Q: A methionine lies amid the lysines of a helical patch on this target, a Mor transcription activator domain-containing protein. The binder is a nanobody, and both chains are numbered sequentially.

Target: MRYETLPFETLQLVLDEENYKKVLKFCAGYAITFPKGKIIPELIMDSYKKMRKVGMSKPSTVAKLAEEFGKSKRWIYQILKENGL

Starting nanobody: QVQLQESGGGLEQPGGSLRLSCATSGVTSNIIATGWYRQAPGKQRELVATFFNDGTTSYADFVEGRFTISRDNAKNTVYLQMNGLRPEDTAVYYCHALRLNKLTRTLREYWGQGTQVTVSS

Backbone model:
């Protein structure tokens, strides 16, 4: 599995200008590796809740999450169960 | 960003009809759901109907078949056809969209400014 390069300026899509400048100040000249294993269940849970809130069924929501994260539906159901959903 | 503009609200009699429109502009890629919420004075905002990007729809139970949500892809516009209007349908109706940010793999919510629907008895 390979990592994709993310241009630093792309962080402006998720950070306001103040926080973007803070990240640049503290991290310039360093390489940072973000662990995928800790964030993926959180992303799944957050998206699940939003999809359910707008009326998407649980099976349809799980199918979309499986597609987006490249996981099986069984794996998604397991993540939801482990987090009380 | 995504901008939502509602129109079509107004005053109607019980049993009457209105069609609400929600035009979407700005960054419209990866919108997975567009729909309607409503909020009556002193009440919480509640989901009315949703149109999903796969063409399926969802309706709140109180709609009872009276409303139909649809989309005109050429105009980037979602419609709520409201028939059989009742005084309890009186509320501000808000367009809502759910957009997937593929970079962050997160969903972001967007809201219109609302359009008033009033059904007098």
């Amino acid at each position: 599995m390979r990592y994709e390069t993310l241009p630093f300026e792309t962080l402006q899509l998720v950070l306001d200008e103040e926080n973007y400048k803070k990240v640049l100040k503290f991290c310039a000249g360093y390489a940072i590796t973000f662990p995928k294993g800790k964030i993926i269940p959180e992303l799944i849970m957050d998206s699940y809740k939003k999809m359910r809130k707008v009326g998407m069924s649980k099976p349809s929501t799980v199918a979309k999450l499986a597609e987006e994260f490249g996981k099986s539906k069984r794996w998604i159901y397991q993540i939801l169960k482990e987090n009380g959903l | 960003q995504v901008q939502l503009q509602e129109s079509g609200g107004g005053l109607e009699q019980p049993g009457g009809s209105l069609r609400l429109s929600c035009a979407t502009s700005g960054v419209t890629s990866n919108i997975i759901a567009t729909g309607w919420y409503r909020q009556a004075p002193g009440k919480q905002r509640e989901l009315v109907a949703t149109f999903f990007n796969d063409g399926t729809t969802s309706y709140a139970d109180f709609v009872e078949g009276r409303f139909t949500i649809s989309r005109d892809n050429a105009k980037n516009t979602v419609y709520l056809q409201m028939n059989g209007l009742r005084p309890e349908d009186t509320a501000v109706y808000y367009c809502h969209a759910l957009r997937l940010n593929k970079l962050t793999r997160t969903l972001r919510e967007y809201w219109g400014q609302g359009t008033q629907v009033t059904v007098s008895s």

What kind of evidence is there?

A: Every structure and every change in binding here is predicted, not measured. Each mutant is built on the best design so far and compared with it.

Q: The binder's CDR3 residue Arg105 rests on target Phe69. How does Arg105Leu rate?

A: Neutral, most likely, and it is not kept. Leucine also reaches Phe69, so the charge seems dispensable.

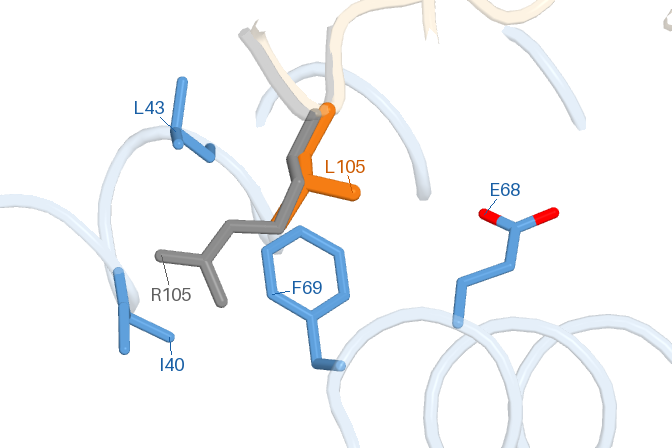
Arg105Leu near target Glu68 and Phe69, with the old side chain gray, the new one orange and target residues blue. Each close-up shows one of several predicted models, with close polar atoms joined by dashes; the text counts only contacts that most of the models share.

Q: Leu103, in CDR3, touches target Leu6, Thr10 and Leu13. Should I expect Leu103Gly to change binding?

A: Yes, for the worse, by prediction. Glycine makes no steady contact, presumably because it has no side chain to cover that largely nonpolar patch.

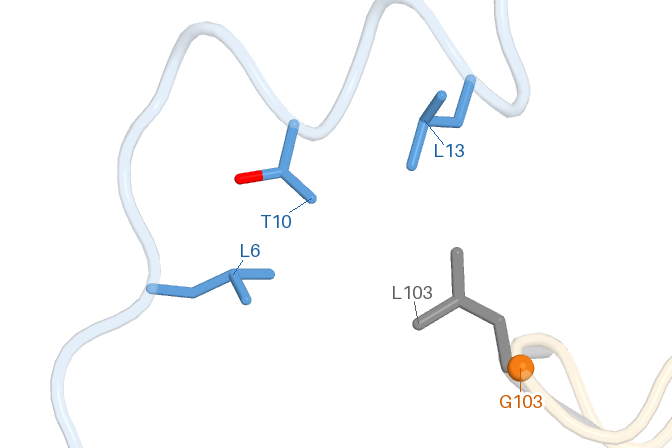
Leu103Gly beside target Leu6, Thr10 and Leu13.

Q: CDR2's Thr50 touches target Val54 and hydrogen-bonds to its backbone, while CDR3's Leu98 meets target Lys50 and Val54. Does Thr50Leu/Leu98Tyr lose or gain affinity?

A: It loses a great deal of predicted affinity, and no reliable complex emerges. A missing hydroxyl or crowding around Val54 could be responsible, but the edits cannot be separated.

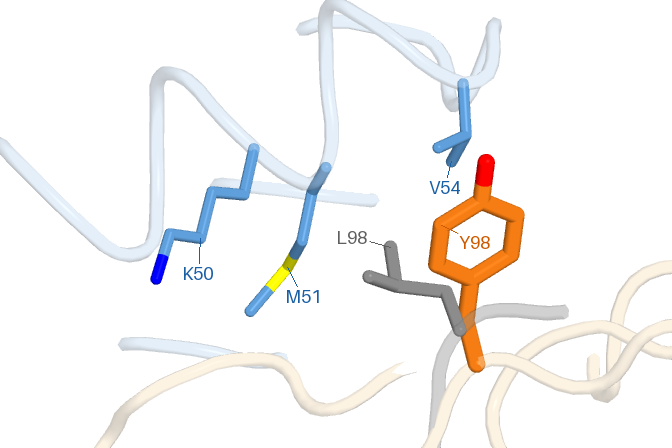
Leu98Tyr with target Lys50, Met51 and Val54.

Q: CDR3's Leu107 lies against target Ser47, Lys50 and Met51, and its backbone hydrogen-bonds to Lys50. What happens with Leu107Asp?

A: Binding likely goes down. Aspartate holds no steady contact, and binder Arg105 leaves target Phe69. A short, charged group probably cannot replace leucine's nonpolar surface, even near a lysine.

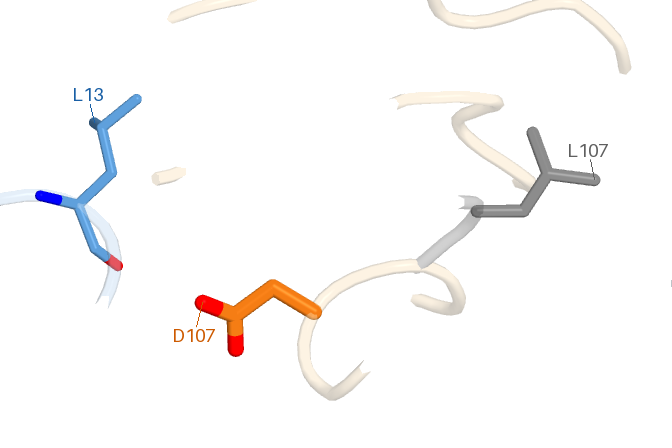
Leu107Asp and target Leu13, with the old binder laid onto the new pose.

Q: Thr104, in CDR3, touches target Val14. How does Thr104Ile/Leu107Gly rate, removing that same leucine?

A: Harmful, most likely. Ile104 meets target Leu13, while Gly107 makes only backbone hydrogen bonds, to target Ser47 and Lys50. Losing leucine's packing is a plausible cause, though neither edit is isolated.

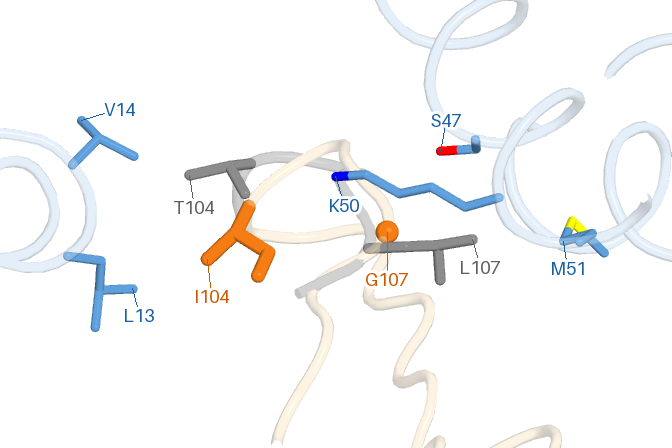
Thr104Ile/Leu107Gly with target Leu13, Val14, Ser47, Lys50 and Met51.

Q: CDR3's Glu109 forms a salt bridge with target Lys53. Should I expect Glu109Tyr to leave binding intact?

A: No, predicted binding is far worse, with no trustworthy pose. A bulky, neutral ring may suit this lysine-rich edge much less than an acid does.

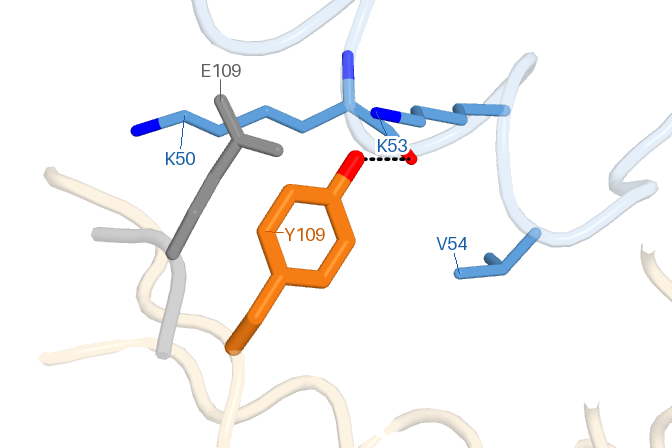
Glu109Tyr near target Lys50, Lys53 and Val54.

Q: Binder Leu98 touches target Lys50 and Val54, and binder Arg105 touches target Phe69. Does Leu98Glu/Arg105Phe lose or gain affinity?

A: It is predicted to lose heavily, and the binder finds no dependable placement. Putting a charge against Val54 could be costly, but the phenylalanine may share the blame.

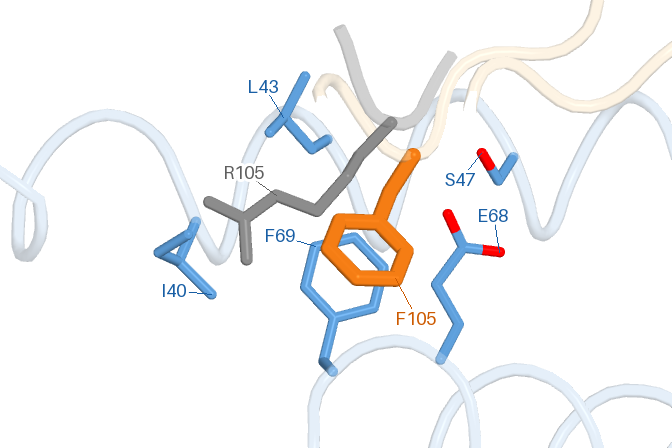
Arg105Phe near target Leu43, Glu68 and Phe69, with the mutant laid onto the earlier pose.

Q: CDR3's Leu100 touches only target Glu68. What happens with Leu100Trp?

A: Binding likely goes up, and this becomes the best design so far. Tryptophan spreads across target Ser47, Met51, Glu68 and Phe69 and hydrogen-bonds to Glu68, while binder Lys102 gains a salt bridge to Glu68. The ring seems to fill space between the helices that leucine leaves open.

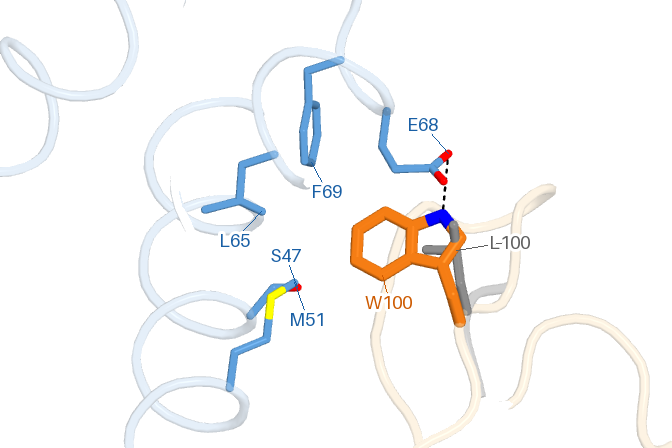
Leu100Trp among target Ser47, Met51, Leu65, Glu68 and Phe69.

Q: CDR2's Asn53, initially hydrogen-bonded to target Lys64, now has no steady partner, and binder Arg105 still touches target Phe69. How does Asn53Asp/Arg105His rate?

A: Beneficial, most likely, and both edits are carried forward. Asp53 forms a salt bridge with Lys64. His105 stays on Phe69 and hydrogen-bonds to target Glu68, as binder Trp100 gives up its own bond there. Either new pairing could explain the gain.

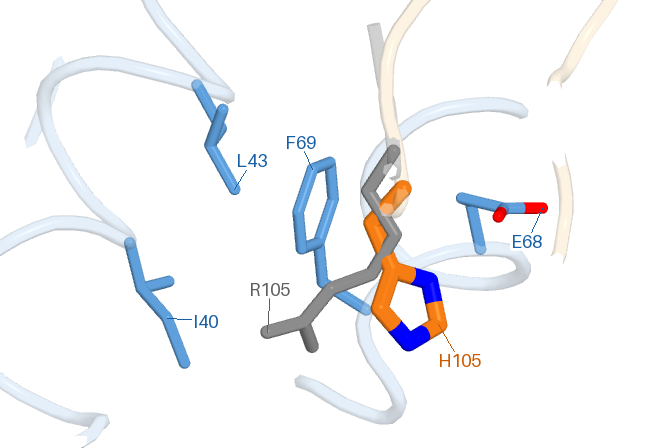
Arg105His near target Leu43, Glu68 and Phe69.

Q: Binder Leu107 still covers target Ser47, Lys50 and Met51. Should I expect Leu107Val to change binding?

A: Yes, the prediction worsens. Valine keeps the contacts with Ser47 and Lys50, including the backbone bond, but appears too short to reach Met51.

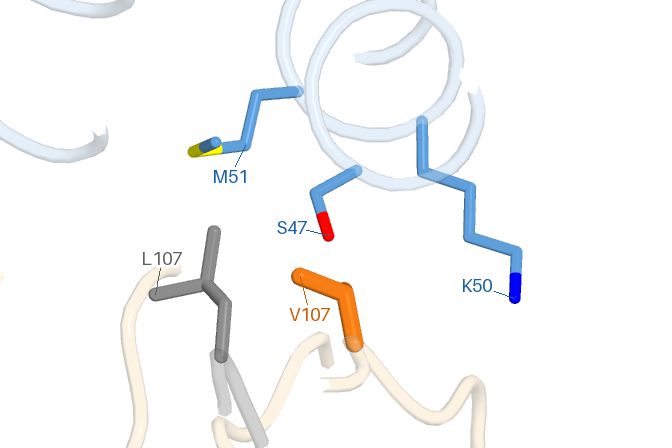
Leu107Val against target Ser47, Lys50 and Met51.

Q: Against those same target residues, does Leu107Trp lose or gain affinity?

A: It loses predicted affinity. Tryptophan touches them all and hydrogen-bonds to Ser47, but the backbone bond to Lys50 goes, and binder Trp100 comes away from target Ser47, Met51 and Phe69. The rings may be competing for room.

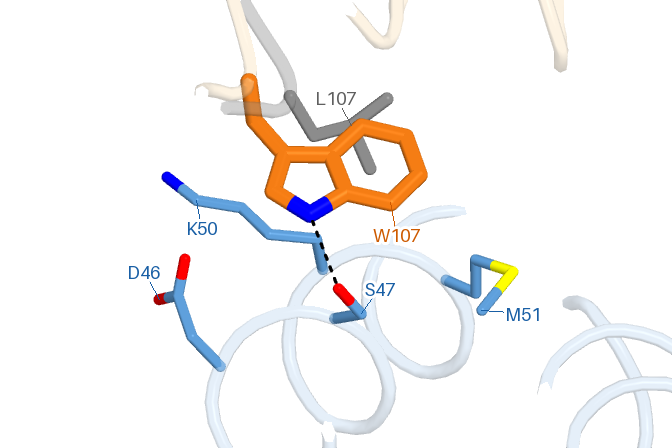
Leu107Trp near target Ser47, Lys50 and Met51, with the old binder laid onto the new pose.

Q: Binder Thr50 both touches and hydrogen-bonds to target Val54. What happens with Thr50Asn?

A: Binding likely drops. Asparagine preserves the bond to Val54's backbone but not the packing, suggesting that threonine's methyl group matters.

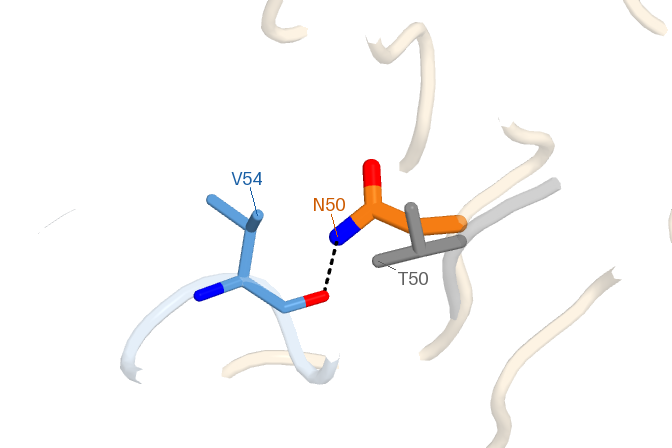
Thr50Asn beside target Val54.

Q: Binder Asp53 pairs with target Lys64. How does Asp53Trp rate?

A: Harmful, most likely. The ring lies on target Met56 and Lys64, but the salt bridge disappears, as does the bond from binder His105 to target Glu68. Extra surface apparently does not repay those losses.

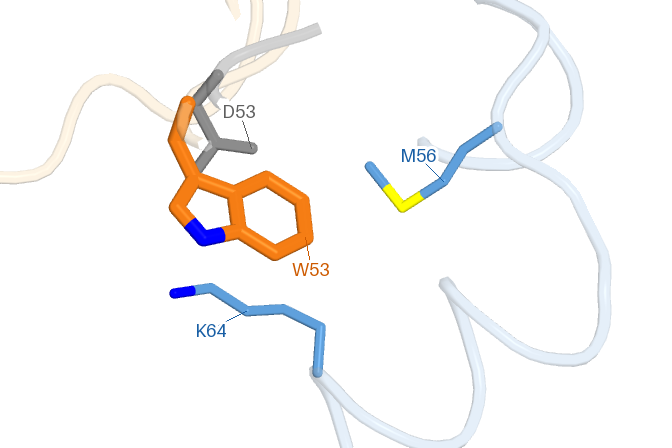
Asp53Trp with target Met56 and Lys64.

Q: CDR1's Ile32 touches target Met51 and Lys64, and CDR2's Phe52 covers target Val54, Gly55 and Met56. Should I expect Ile32Val/Phe52Tyr to leave binding intact?

A: Yes, predicted binding is about the same, and the pair is not kept. Valine retains isoleucine's partners. Tyrosine hydrogen-bonds to the backbone of that target stretch but stops packing against Val54, so gains and losses may cancel.

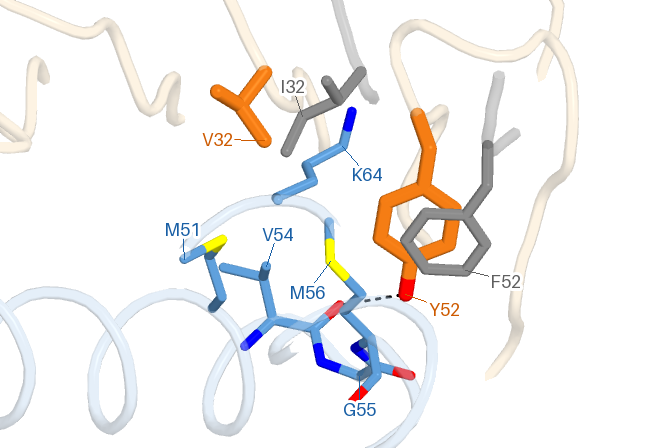
Ile32Val/Phe52Tyr with target Met51, Val54, Gly55, Met56 and Lys64.

Q: Binder Glu109 now leans on target Lys50, and binder Thr50 still holds target Val54. Does Thr50Asn/Glu109Lys lose or gain affinity?

A: It suffers a large predicted loss. Asn50 again keeps only the hydrogen bond, and Lys109 sits close to target Lys53. Since Thr50Asn alone costs less, repulsion between the lysines probably adds to the damage.

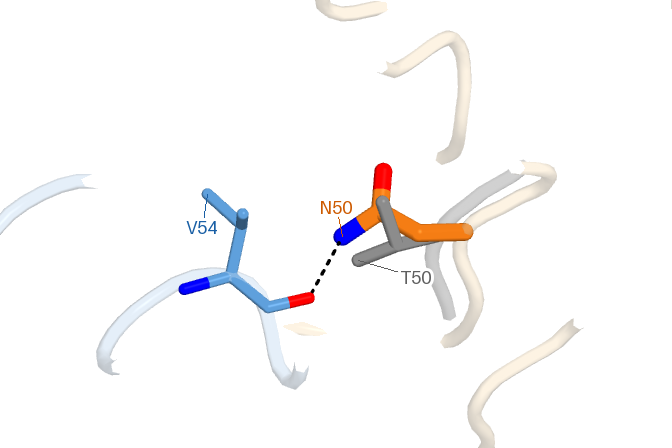
Thr50Asn next to target Val54.

Q: Binder Trp100 currently spans target Ser47, Met51, Leu65, Glu68 and Phe69. What happens with Trp100Phe?

A: Binding likely stays put, and tryptophan remains. Phenylalanine misses Leu65 and Phe69 but keeps the rest, so a smaller aromatic ring seems sufficient.

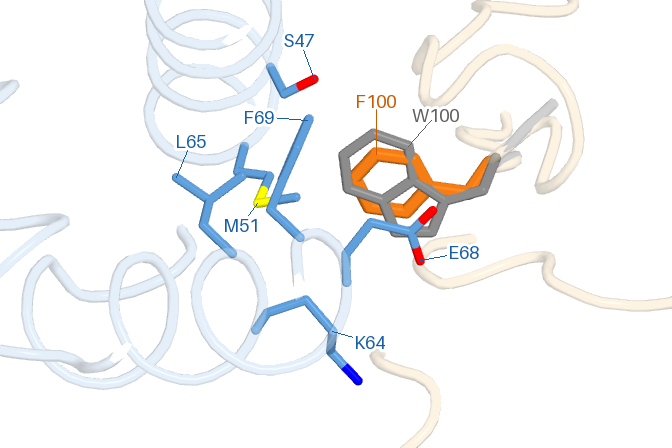
Trp100Phe among target Ser47, Met51, Leu65, Glu68 and Phe69, with the old binder laid onto the new pose.

Q: CDR3's Lys102 makes a salt bridge with target Glu68. How does Lys102Arg rate?

A: Neutral, most likely, so lysine stays. Arginine forms the same bridge, and either long, positive side chain appears to serve.

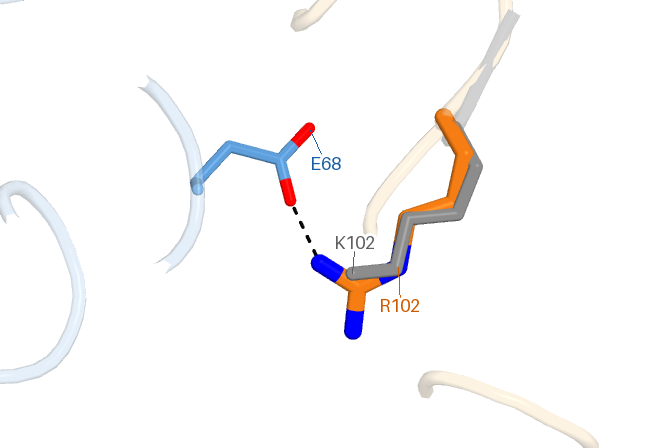
Lys102Arg and target Glu68, with the old binder laid onto the new pose.

Q: CDR3's Thr106 only grazes target Leu43. Should I expect Thr106Ile to change binding?

A: No, predicted binding is essentially intact, and the edit is not adopted. Isoleucine also just brushes Leu43, probably too lightly to matter.

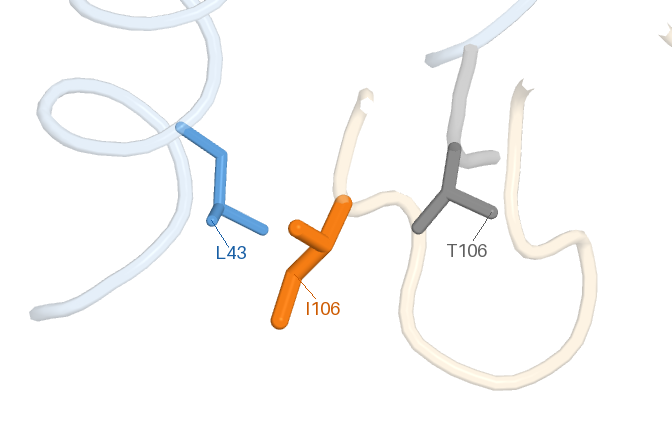
Thr106Ile near target Leu43.

Q: Which design is best overall?

A: The one carrying Asn53Asp/Leu100Trp/Arg105His. It is predicted to bind far better than the starting nanobody, with a confidently modelled interface.

Final nanobody: QVQLQESGGGLEQPGGSLRLSCATSGVTSNIIATGWYRQAPGKQRELVATFFDDGTTSYADFVEGRFTISRDNAKNTVYLQMNGLRPEDTAVYYCHALRWNKLTHTLREYWGQGTQVTVSS

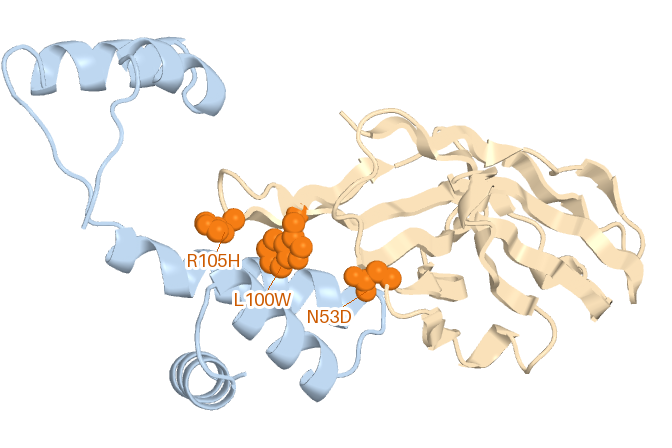
The final complex, with the target pale blue, the binder pale orange and Asp53, Trp100 and His105 as orange spheres.

Q: What does this target want from a binder?

A: The predictions favor nonpolar cover around target Met51: an aromatic ring at binder position 100, and leucine at 107, where smaller, larger and charged replacements all fare worse. Around target Val54, they favor keeping binder Thr50, which both packs and hydrogen-bonds, alongside Leu98 and an aromatic at 52.

At the edges, they favor complementary charges: binder Asp53 facing target Lys64, Glu109 near target Lys50 and Lys53, and lysine or arginine at 102 facing target Glu68. Binder position 105 accepts several side chains against target Phe69, and 106 seems to contribute little.

They argue against stripping the side chain from binder position 103, swapping the acids at 53 or 109 for bulky rings, or bringing a positive charge up to target Lys53.